# Side-chain replacements in a minibinder against a Hyphomicrobiales response regulatory domain

The target was a response regulatory domain-containing protein from Hyphomicrobiales.

Target sequence: MRVLILEDEPIIAIDLEDIVTSGHADVECVLAASIAGARRHIEDGVDFALLDINIGHDRNRSYGIAADLMERATPFCFVSSADGSVPTAFANVPFVSKPFRPAQILNALPPAA

Starting binder: KAKSKKVEKVLRKVFKKIAKRGGKKFAKKGLDEDDEDKIGRMLSGMTPKERKKFAKLARKLYWARFADDDDALDELEKEFKKFEKALA

Predicted complex (target, then binder):
Amino acid sequence: MRVLILEDEPIIAIDLEDIVTSGHADVECVLAASIAGARRHIEDGVDFALLDINIGHDRNRSYGIAADLMERATPFCFVSSADGSVPTAFANVPFVSKPFRPAQILNALPPAA
Amino acid sequence: KAKSKKVEKVLRKVFKKIAKRGGKKFAKKGLDEDDEDKIGRMLSGMTPKERKKFAKLARKLYWARFADDDDALDELEKEFKKFEKALA
């Protein structure tokens, strides 16, 4: 299973990668710190994604990435400290607030196949 | 916020050292102009053991920043300096 982690803060990204790979022996993580990087990984193929909402200098929201994943029928979960509500288009998408506990991230992942 | 800035300064040194160890080879598809995927570069610059140690410190730092815990931030500055020196 290939999991995209879209997160521009290295501290959080490495924490997420550790949680995911510790909980799933057969998981490969691909990390992106930018919208452009995330799109390249999606084009290569991913099975799941953990998306921060605010990427970079606070004005690049990941909703375009989320829409791309929905179009591909790729499941994903938001992991964010964003203080606003998500658009209604994403109301049914799982959401984990920052700061998070490892169990919250593991529970958001698809079951191991 | 001065404590958080001190930790940030040490972290920049850690990231720079890790990047030098990892070289410049992301997966070819992860490269961008100006090397935007610095996190992938960091992961390739650390062994699995180093990544686990860094992840534990990162988790503590995230919670310490959220709680504005200056004592924890002072301790983490020391821990990240120790980690940076251990990276050779």

All structures and outcomes here were computed, and none was measured in an assay.

## Leu11Ile, Leu31Val and Phe54Tyr

The mutant carried Leu11Ile, Leu31Val and Phe54Tyr; its predicted binding was greatly diminished. Binder Leu11 had rested on target Ile11, and Phe54 on target Ile11 and Ile14, while binder Leu31 had no regular partner. A tyrosine hydroxyl may have suited that greasy patch poorly, but the mutant could not be docked reliably. The starting design remained the incumbent, the best so far and the parent of the next mutant.

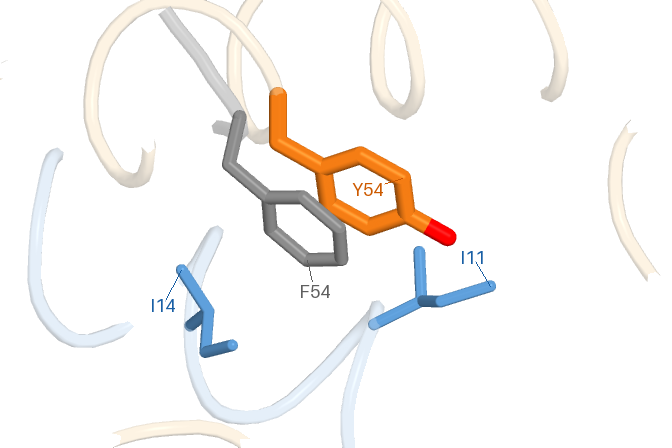
Phe54Tyr beside target Ile11 and Ile14, with the old side chain gray, the new one orange and target residues blue. These views use one predicted model apiece and draw its polar contacts as dashes; a bond that most other predictions lack is treated as absent in the text.

## Ile39Leu and Phe54Trp

Next to the incumbent, the Ile39Leu and Phe54Trp variant was predicted to bind far worse. Ile39, in the binder's second helix, had nestled among target Asp8, Pro10, Ala13, Leu31 and Ala33. Both replacements stayed hydrophobic, suggesting that shape or size mattered, though no dependable complex emerged to show how. Neither was kept.

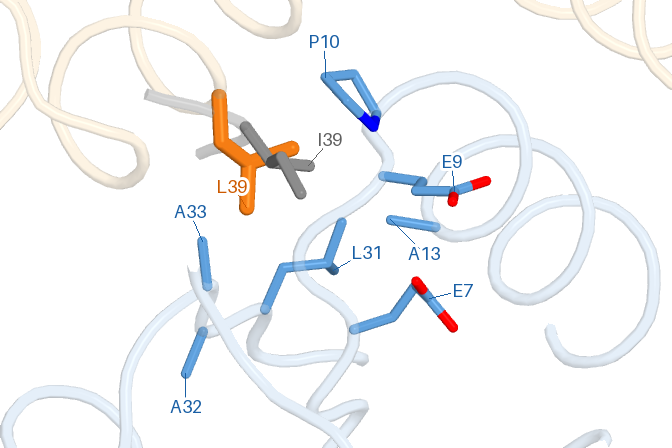
Ile39Leu among target Pro10, Ala13, Leu31 and Ala33.

## Ile18Met, Lys38Trp and Leu43Phe

Ile18Met, Lys38Trp and Leu43Phe, applied together, yielded a tighter predicted binder. In the second helix, Trp38 kept the lysine's contact with target Pro10 and added Ala33, while Phe43 touched target Pro10 and Ile14 where leucine had touched Ile14 and Leu31. Aromatic faces pack well against proline rings, which may explain the gain. Binder position 18 stayed off the interface.

Elsewhere, binder Glu36 reached target Ala36, binder Asp37 hydrogen-bonded to target His41, and binder Arg51 formed a salt bridge with target Glu17. This mutant became the incumbent.

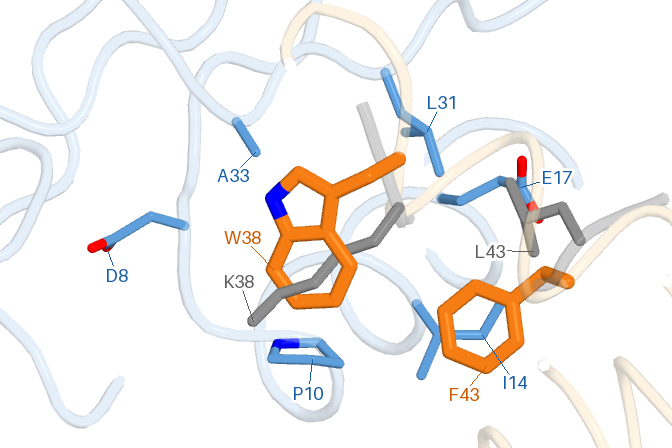
Leu43Phe and Lys38Trp near target Pro10, Ile14, Leu31 and Ala33.

## Lys1Ser and Ile39Met

Lys1Ser with Ile39Met was a probable improvement in predicted binding. Position 1 had no lasting target contact either way, and Met39 touched the same target residues as isoleucine: Asp8, Pro10, Ala13 and Ala33. Binder Phe43 gained target Leu31, while the hydrogen bond to target His41 disappeared. Flexible methionine may have settled in more comfortably, but the contacts offered no clear explanation. Both replacements were carried forward.

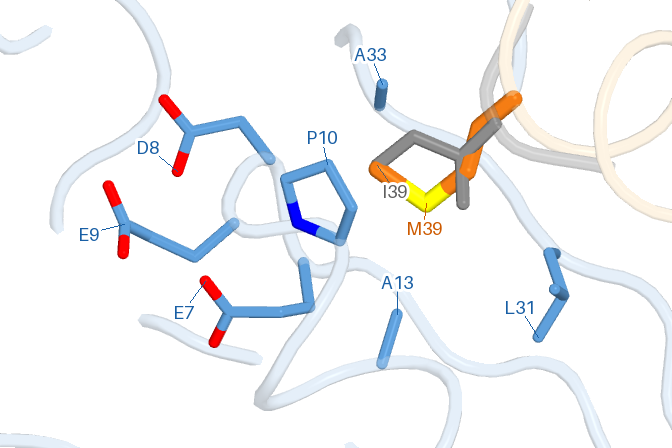
Ile39Met near target Asp8, Pro10, Ala13 and Ala33.

## Trp38Lys and Phe43Leu

With Trp38Lys and Phe43Leu, the binder was expected to hold the target less avidly. Lys38 lost the tryptophan's hold on target Pro10 and Ala33, and Leu43 kept target Ile14 and Leu31 but let go of Pro10. Binder Arg59 picked up target Pro102. Since Met18 remained, this reversal supported the aromatic pair as a source of the earlier gain, without separating the two. The incumbent stood.

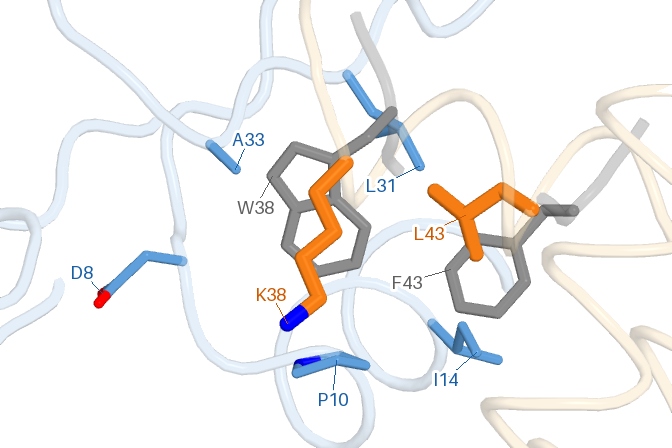
Phe43Leu and Trp38Lys around target Pro10, Ile14, Leu31 and Ala33.

## Glu36Ala and Met39Ile

In the computational screen, Glu36Ala with Met39Ile was predicted to weaken binding. Glu36, in a binder loop, had touched target Ala36 and formed a salt bridge with target Arg40; alanine did neither. Ile39 traded target Ala13 for Glu9, binder Trp38 lost target Ala33, and binder Trp63 gained target Arg101. Either the missing charge pair or the altered packing could have been responsible, and the mutant was dropped.

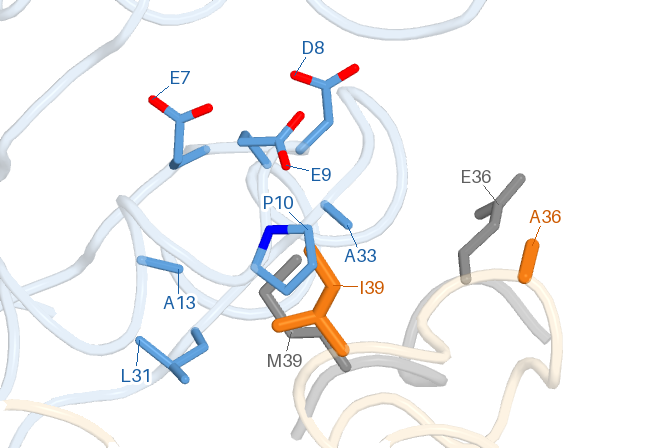
Met39Ile and Glu36Ala, shown with target Asp8, Glu9, Pro10, Ala13 and Ala33.

## Arg51Met and Phe54Leu

This mutant combined Arg51Met and Phe54Leu in the third helix; predicted binding was diminished. Uncharged Met51 only grazed target Ile14 and Glu17, giving up the salt bridge to the latter. The smaller Leu54 retained target Ile14 but no longer reached Ile11. Binder Ala55 also lost target Ile14, although Lys52 packed closer to target Asp18. Lost charge pairing and thinner hydrophobic cover were both plausible causes. The incumbent was retained.

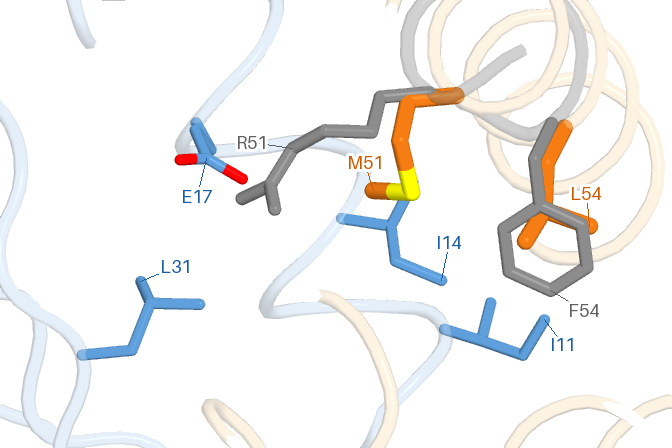
Arg51Met and Phe54Leu facing target Ile11, Ile14 and Glu17.

## Asp34Asn and Ala58Lys

Compared with the incumbent, the Asp34Asn and Ala58Lys variant bound far worse in the prediction. Binder Asp34 had made no consistent contact from its loop, whereas Ala58 had sat against target Ile11. A long, charged lysine probably fitted badly there, but without a trustworthy pose this remained an inference. Both replacements were discarded.

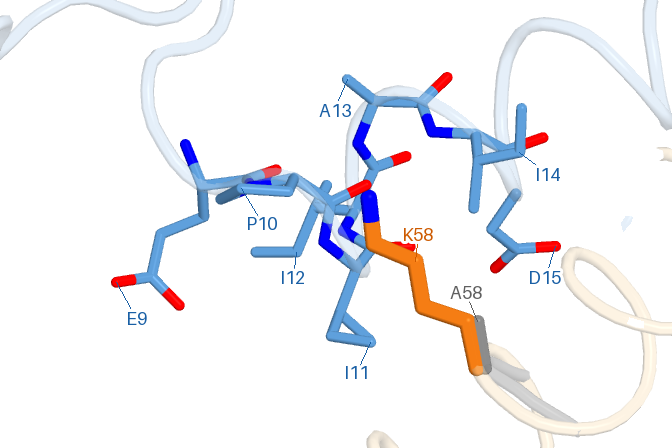
Ala58Lys near target Ile11, Ile14 and Asp15, with the variant laid onto the earlier design's pose.

## Lys52Glu and Ala55His

Lys52Glu and Ala55His produced a much looser predicted binder, with no convincing placement on the target. Lys52 had formed a salt bridge with target Asp18 and a hydrogen bond to Ser22, and Ala55 had lain against target Ile14 and Asp18. Glutamate would have set one acid against another, and histidine may have crowded the alanine's space. The incumbent stayed.

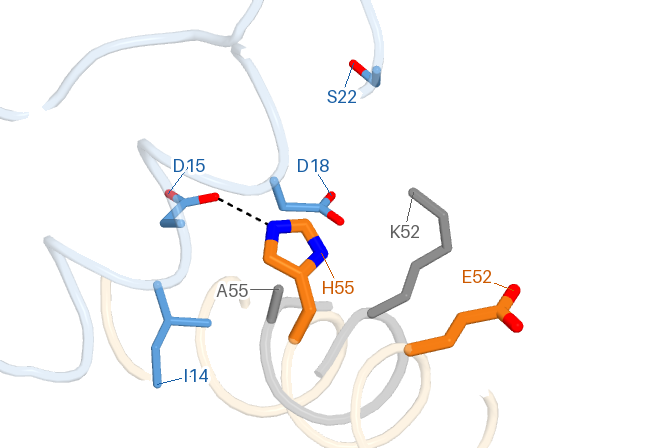
Ala55His and Lys52Glu opposite target Ile14, Asp18 and Ser22.

## Phe43Met and Arg59Lys

Phe43Met with Arg59Lys was a probable major impairment of predicted binding. Phe43 had covered target Pro10, Ile14 and Leu31, and Arg59 had bridged target Asp15 and Asp18. Lysine keeps the charge but lacks the broad guanidinium group that can engage neighboring acids, and methionine lacks a flat ring. The complex was too uncertain to tell which mattered, and neither replacement was adopted.

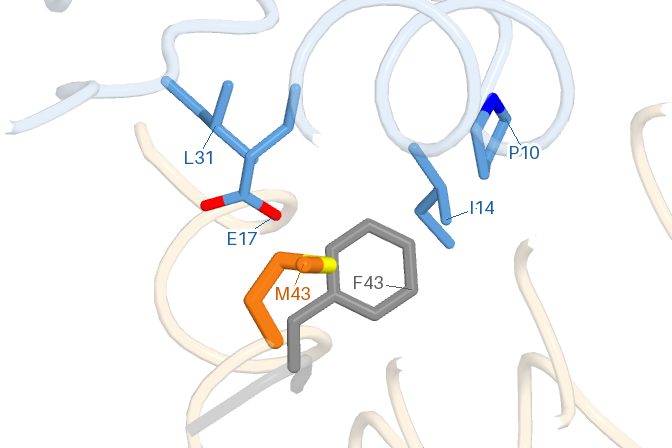
Phe43Met beside target Pro10, Ile14 and Leu31.

## Leu11Tyr, Lys52Asp and Leu61Ile

With Leu11Tyr, Lys52Asp and Leu61Ile, the binder was expected to bind far less avidly. Tyr11 kept target Ile11 and added a hydrogen bond to target Glu9. However, Asp52 gave up the bonds to target Asp18 and Ser22 and put a negative charge near Asp18, while Ile61 lost target Ile11. Binder Tyr62 gained target Phe100, and Met39 lost target Ala33. Repulsion was a likely contributor, consistent with the Lys52Glu mutant. The incumbent was unchanged.

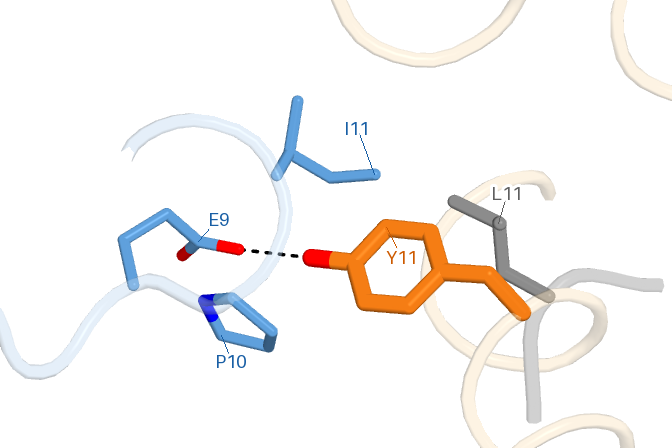
Leu11Tyr next to target Glu9, Pro10 and Ile11.

## Arg51Asp and Tyr62Arg

Arg51Asp with Tyr62Arg was predicted to weaken binding severely, and no reliable complex was found. Aspartate put an acid where arginine had paired with target Glu17. Tyr62, in the third helix, had leaned on target Ile12 and Pro99, nonpolar partners that probably suited a charged arginine less well. The mutant was set aside.

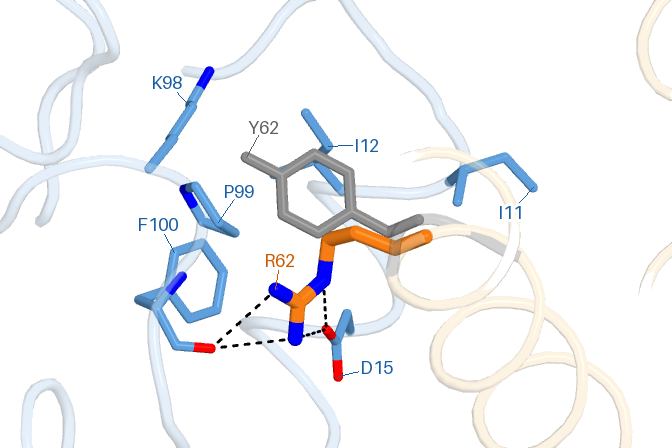
Tyr62Arg near target Ile12, Asp15 and Pro99.

## Glu36Ser and Ala55Thr

The mutant bore Glu36Ser and Ala55Thr; modelled binding was sharply diminished. Ser36 exchanged the contacts with target Ala36 and Arg40 for a backbone hydrogen bond to target His41. Thr55 kept target Asp18 but lost Ile14, and nearby binder Lys52 lost its bonds to target Asp18 and Ser22. The branched threonine may have nudged the helices apart, though the loop replacement could also have shifted the binder. Neither was retained.

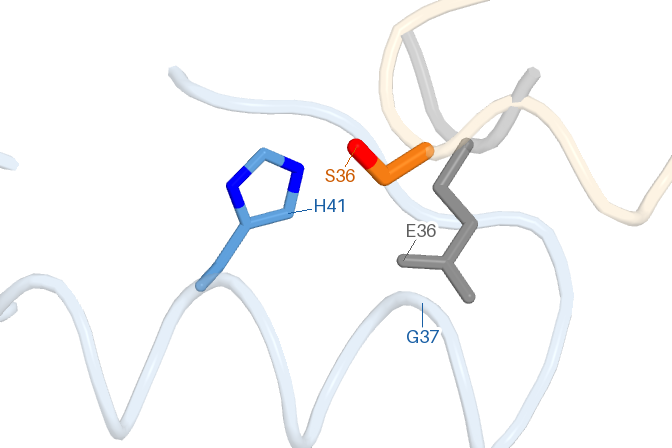
Glu36Ser near target Gly37 and His41, with the old binder laid onto the new pose.

## Phe15Leu and Arg59Ile

Against the incumbent, the Phe15Leu and Arg59Ile variant was computed to bind much worse. Phe15, in the binder's first helix, had rested on target Pro10. Leucine offered no ring there, and isoleucine could not replace the arginine's salt bridges to target Asp15 and Asp18. No credible pose emerged to distinguish these explanations, and the incumbent held.

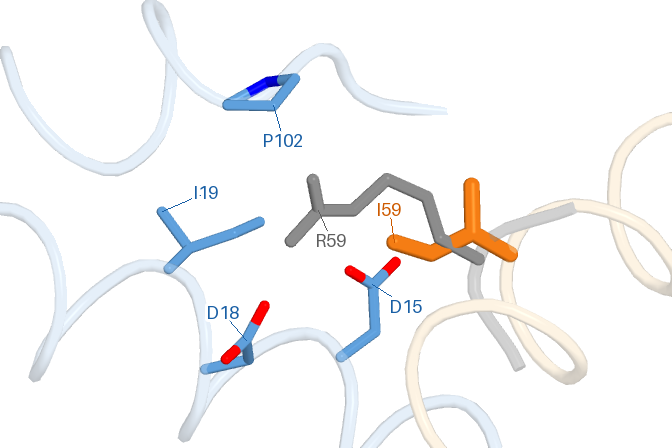
Arg59Ile facing target Asp15, Asp18 and Pro102.

## Phe15Gly and Ala55Val

Phe15Gly and Ala55Val yielded a far looser predicted binder whose position on the target was unresolved. Glycine removed the side chain that had met target Pro10 and may have destabilized the first helix. Valine, like histidine and threonine before it, added bulk where alanine had lain against target Ile14 and Asp18, again hinting at limited room. Both were rejected.

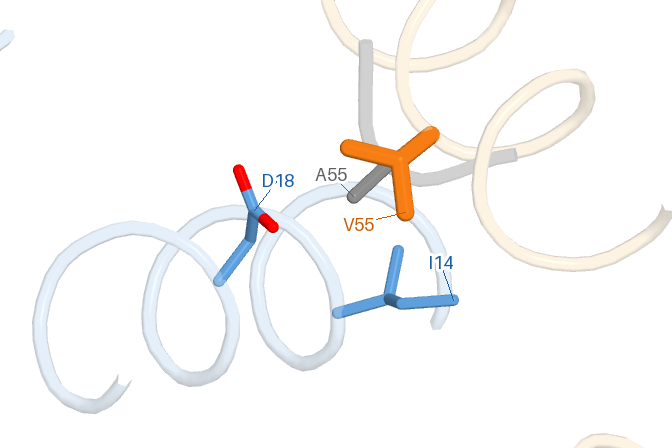
Ala55Val against target Ile14 and Asp18.

## Gly22Ala and Tyr62Ile

Gly22Ala with Tyr62Ile was a probable large improvement in predicted binding. Tyrosine had touched target Ile12 and Pro99, whereas Ile62 packed against target Ile11, Ile12 and Asp15, and binder Trp63 gained target Phe100. A compact aliphatic side chain may have matched the adjacent isoleucines better. Binder position 22 stayed clear of the target, but alanine could have steadied the first helix, so credit could not be divided. This mutant became the incumbent.

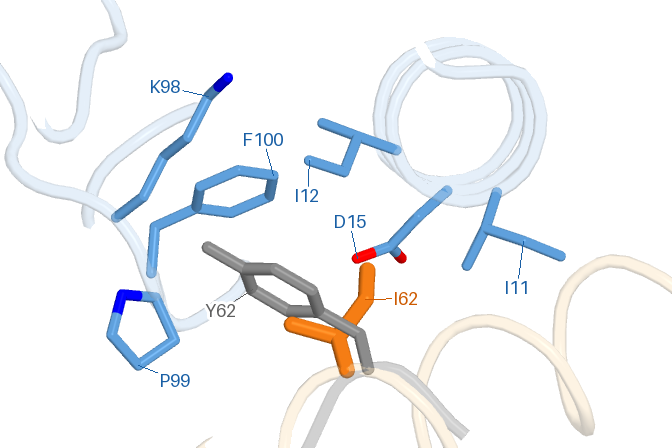
Tyr62Ile among target Ile11, Ile12, Asp15 and Pro99.

## Met39Leu and Trp63Arg

With Met39Leu and Trp63Arg, the binder was predicted to bind less avidly. Leu39 kept target Pro10 and Ala33 but lost the methionine's reach to Asp8, Glu9 and Ala13. Trp63 had spread across target Pro99, Phe100 and Arg101, where arginine found no lasting contact, perhaps because it carried the same charge as Arg101. The incumbent was kept.

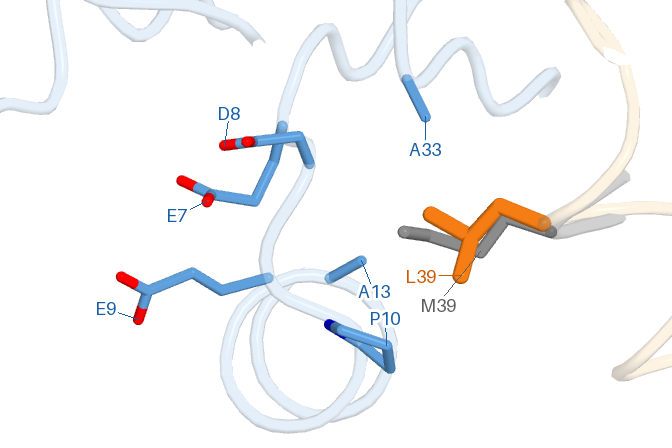
Met39Leu near target Asp8, Glu9, Pro10, Ala13 and Ala33.

## Glu36Tyr, Met46His and Ala58Phe

The screen predicted that Glu36Tyr, Met46His and Ala58Phe would greatly weaken binding. Tyrosine removed the charge that had paired with target Arg40, and phenylalanine added bulk where alanine had met target Ile11. Met46, in a binder loop, had only brushed target Ile14. Crowding at position 58 would agree with the Ala58Lys mutant, but no firm pose was available to check it. None was kept.

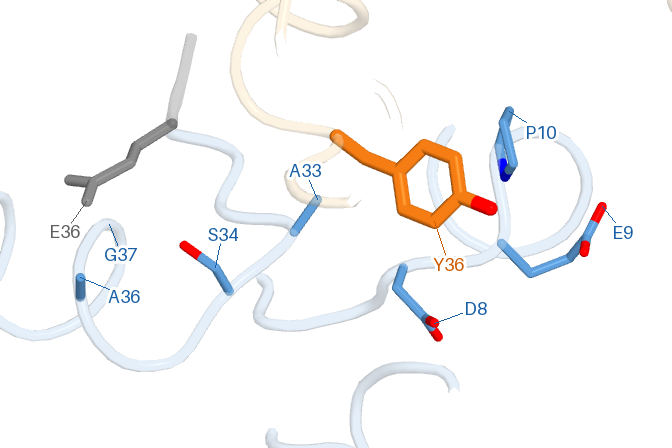
Glu36Tyr near target Ser34, Ala36 and Gly37, with the variant laid onto the earlier design's pose.

## The final design and what the target wants

The best design overall carried Lys1Ser, Ile18Met, Gly22Ala, Lys38Trp, Ile39Met, Leu43Phe and Tyr62Ile. Its interface was confidently modelled, and its predicted binding was far better than that of the starting design.

Final binder: SAKSKKVEKVLRKVFKKMAKRAGKKFAKKGLDEDDEDWMGRMFSGMTPKERKKFAKLARKLIWARFADDDDALDELEKEFKKFEKALA

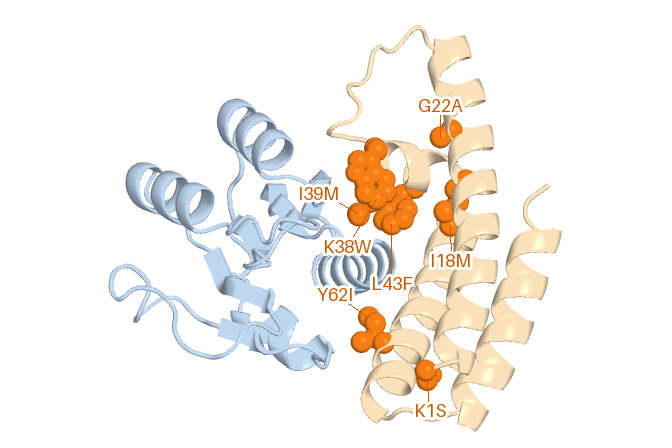
The whole final complex, with the target pale blue, the binder pale orange and side chains that differ from the start as orange spheres.

Because replacements came in groups, the preferences at individual positions were inferences. The predictions favored close hydrophobic cover of target Pro10, Ile11, Ile12 and Ile14. Binder Phe15, Trp38, Met39, Met42 and Phe43 surrounded Pro10, while binder Leu11, Phe54, Leu61 and Ile62 covered the isoleucines. Small alanines at binder positions 55 and 58 appeared to let the helices approach closely, and binder Trp63 and Phe66 rested on the target's Pro99 loop.

Around this core, the predictions favored complementary charge: binder Arg51 for target Glu17, Lys52 for target Asp18 and Ser22, and Arg59 for target Asp15 and Asp18. Binder Glu36, joined in the final model by Asp34, paired with target Arg40.

The predictions disfavored mutants with acids at binder positions 51 or 52, anything larger than alanine at 55 or 58, arginine at 62 or 63, or the loss of Glu36 or Arg59. Even conservative replacements at 39, 43 and 54 appeared in weaker predicted binders, suggesting that this target wanted the right shape as well as hydrophobicity.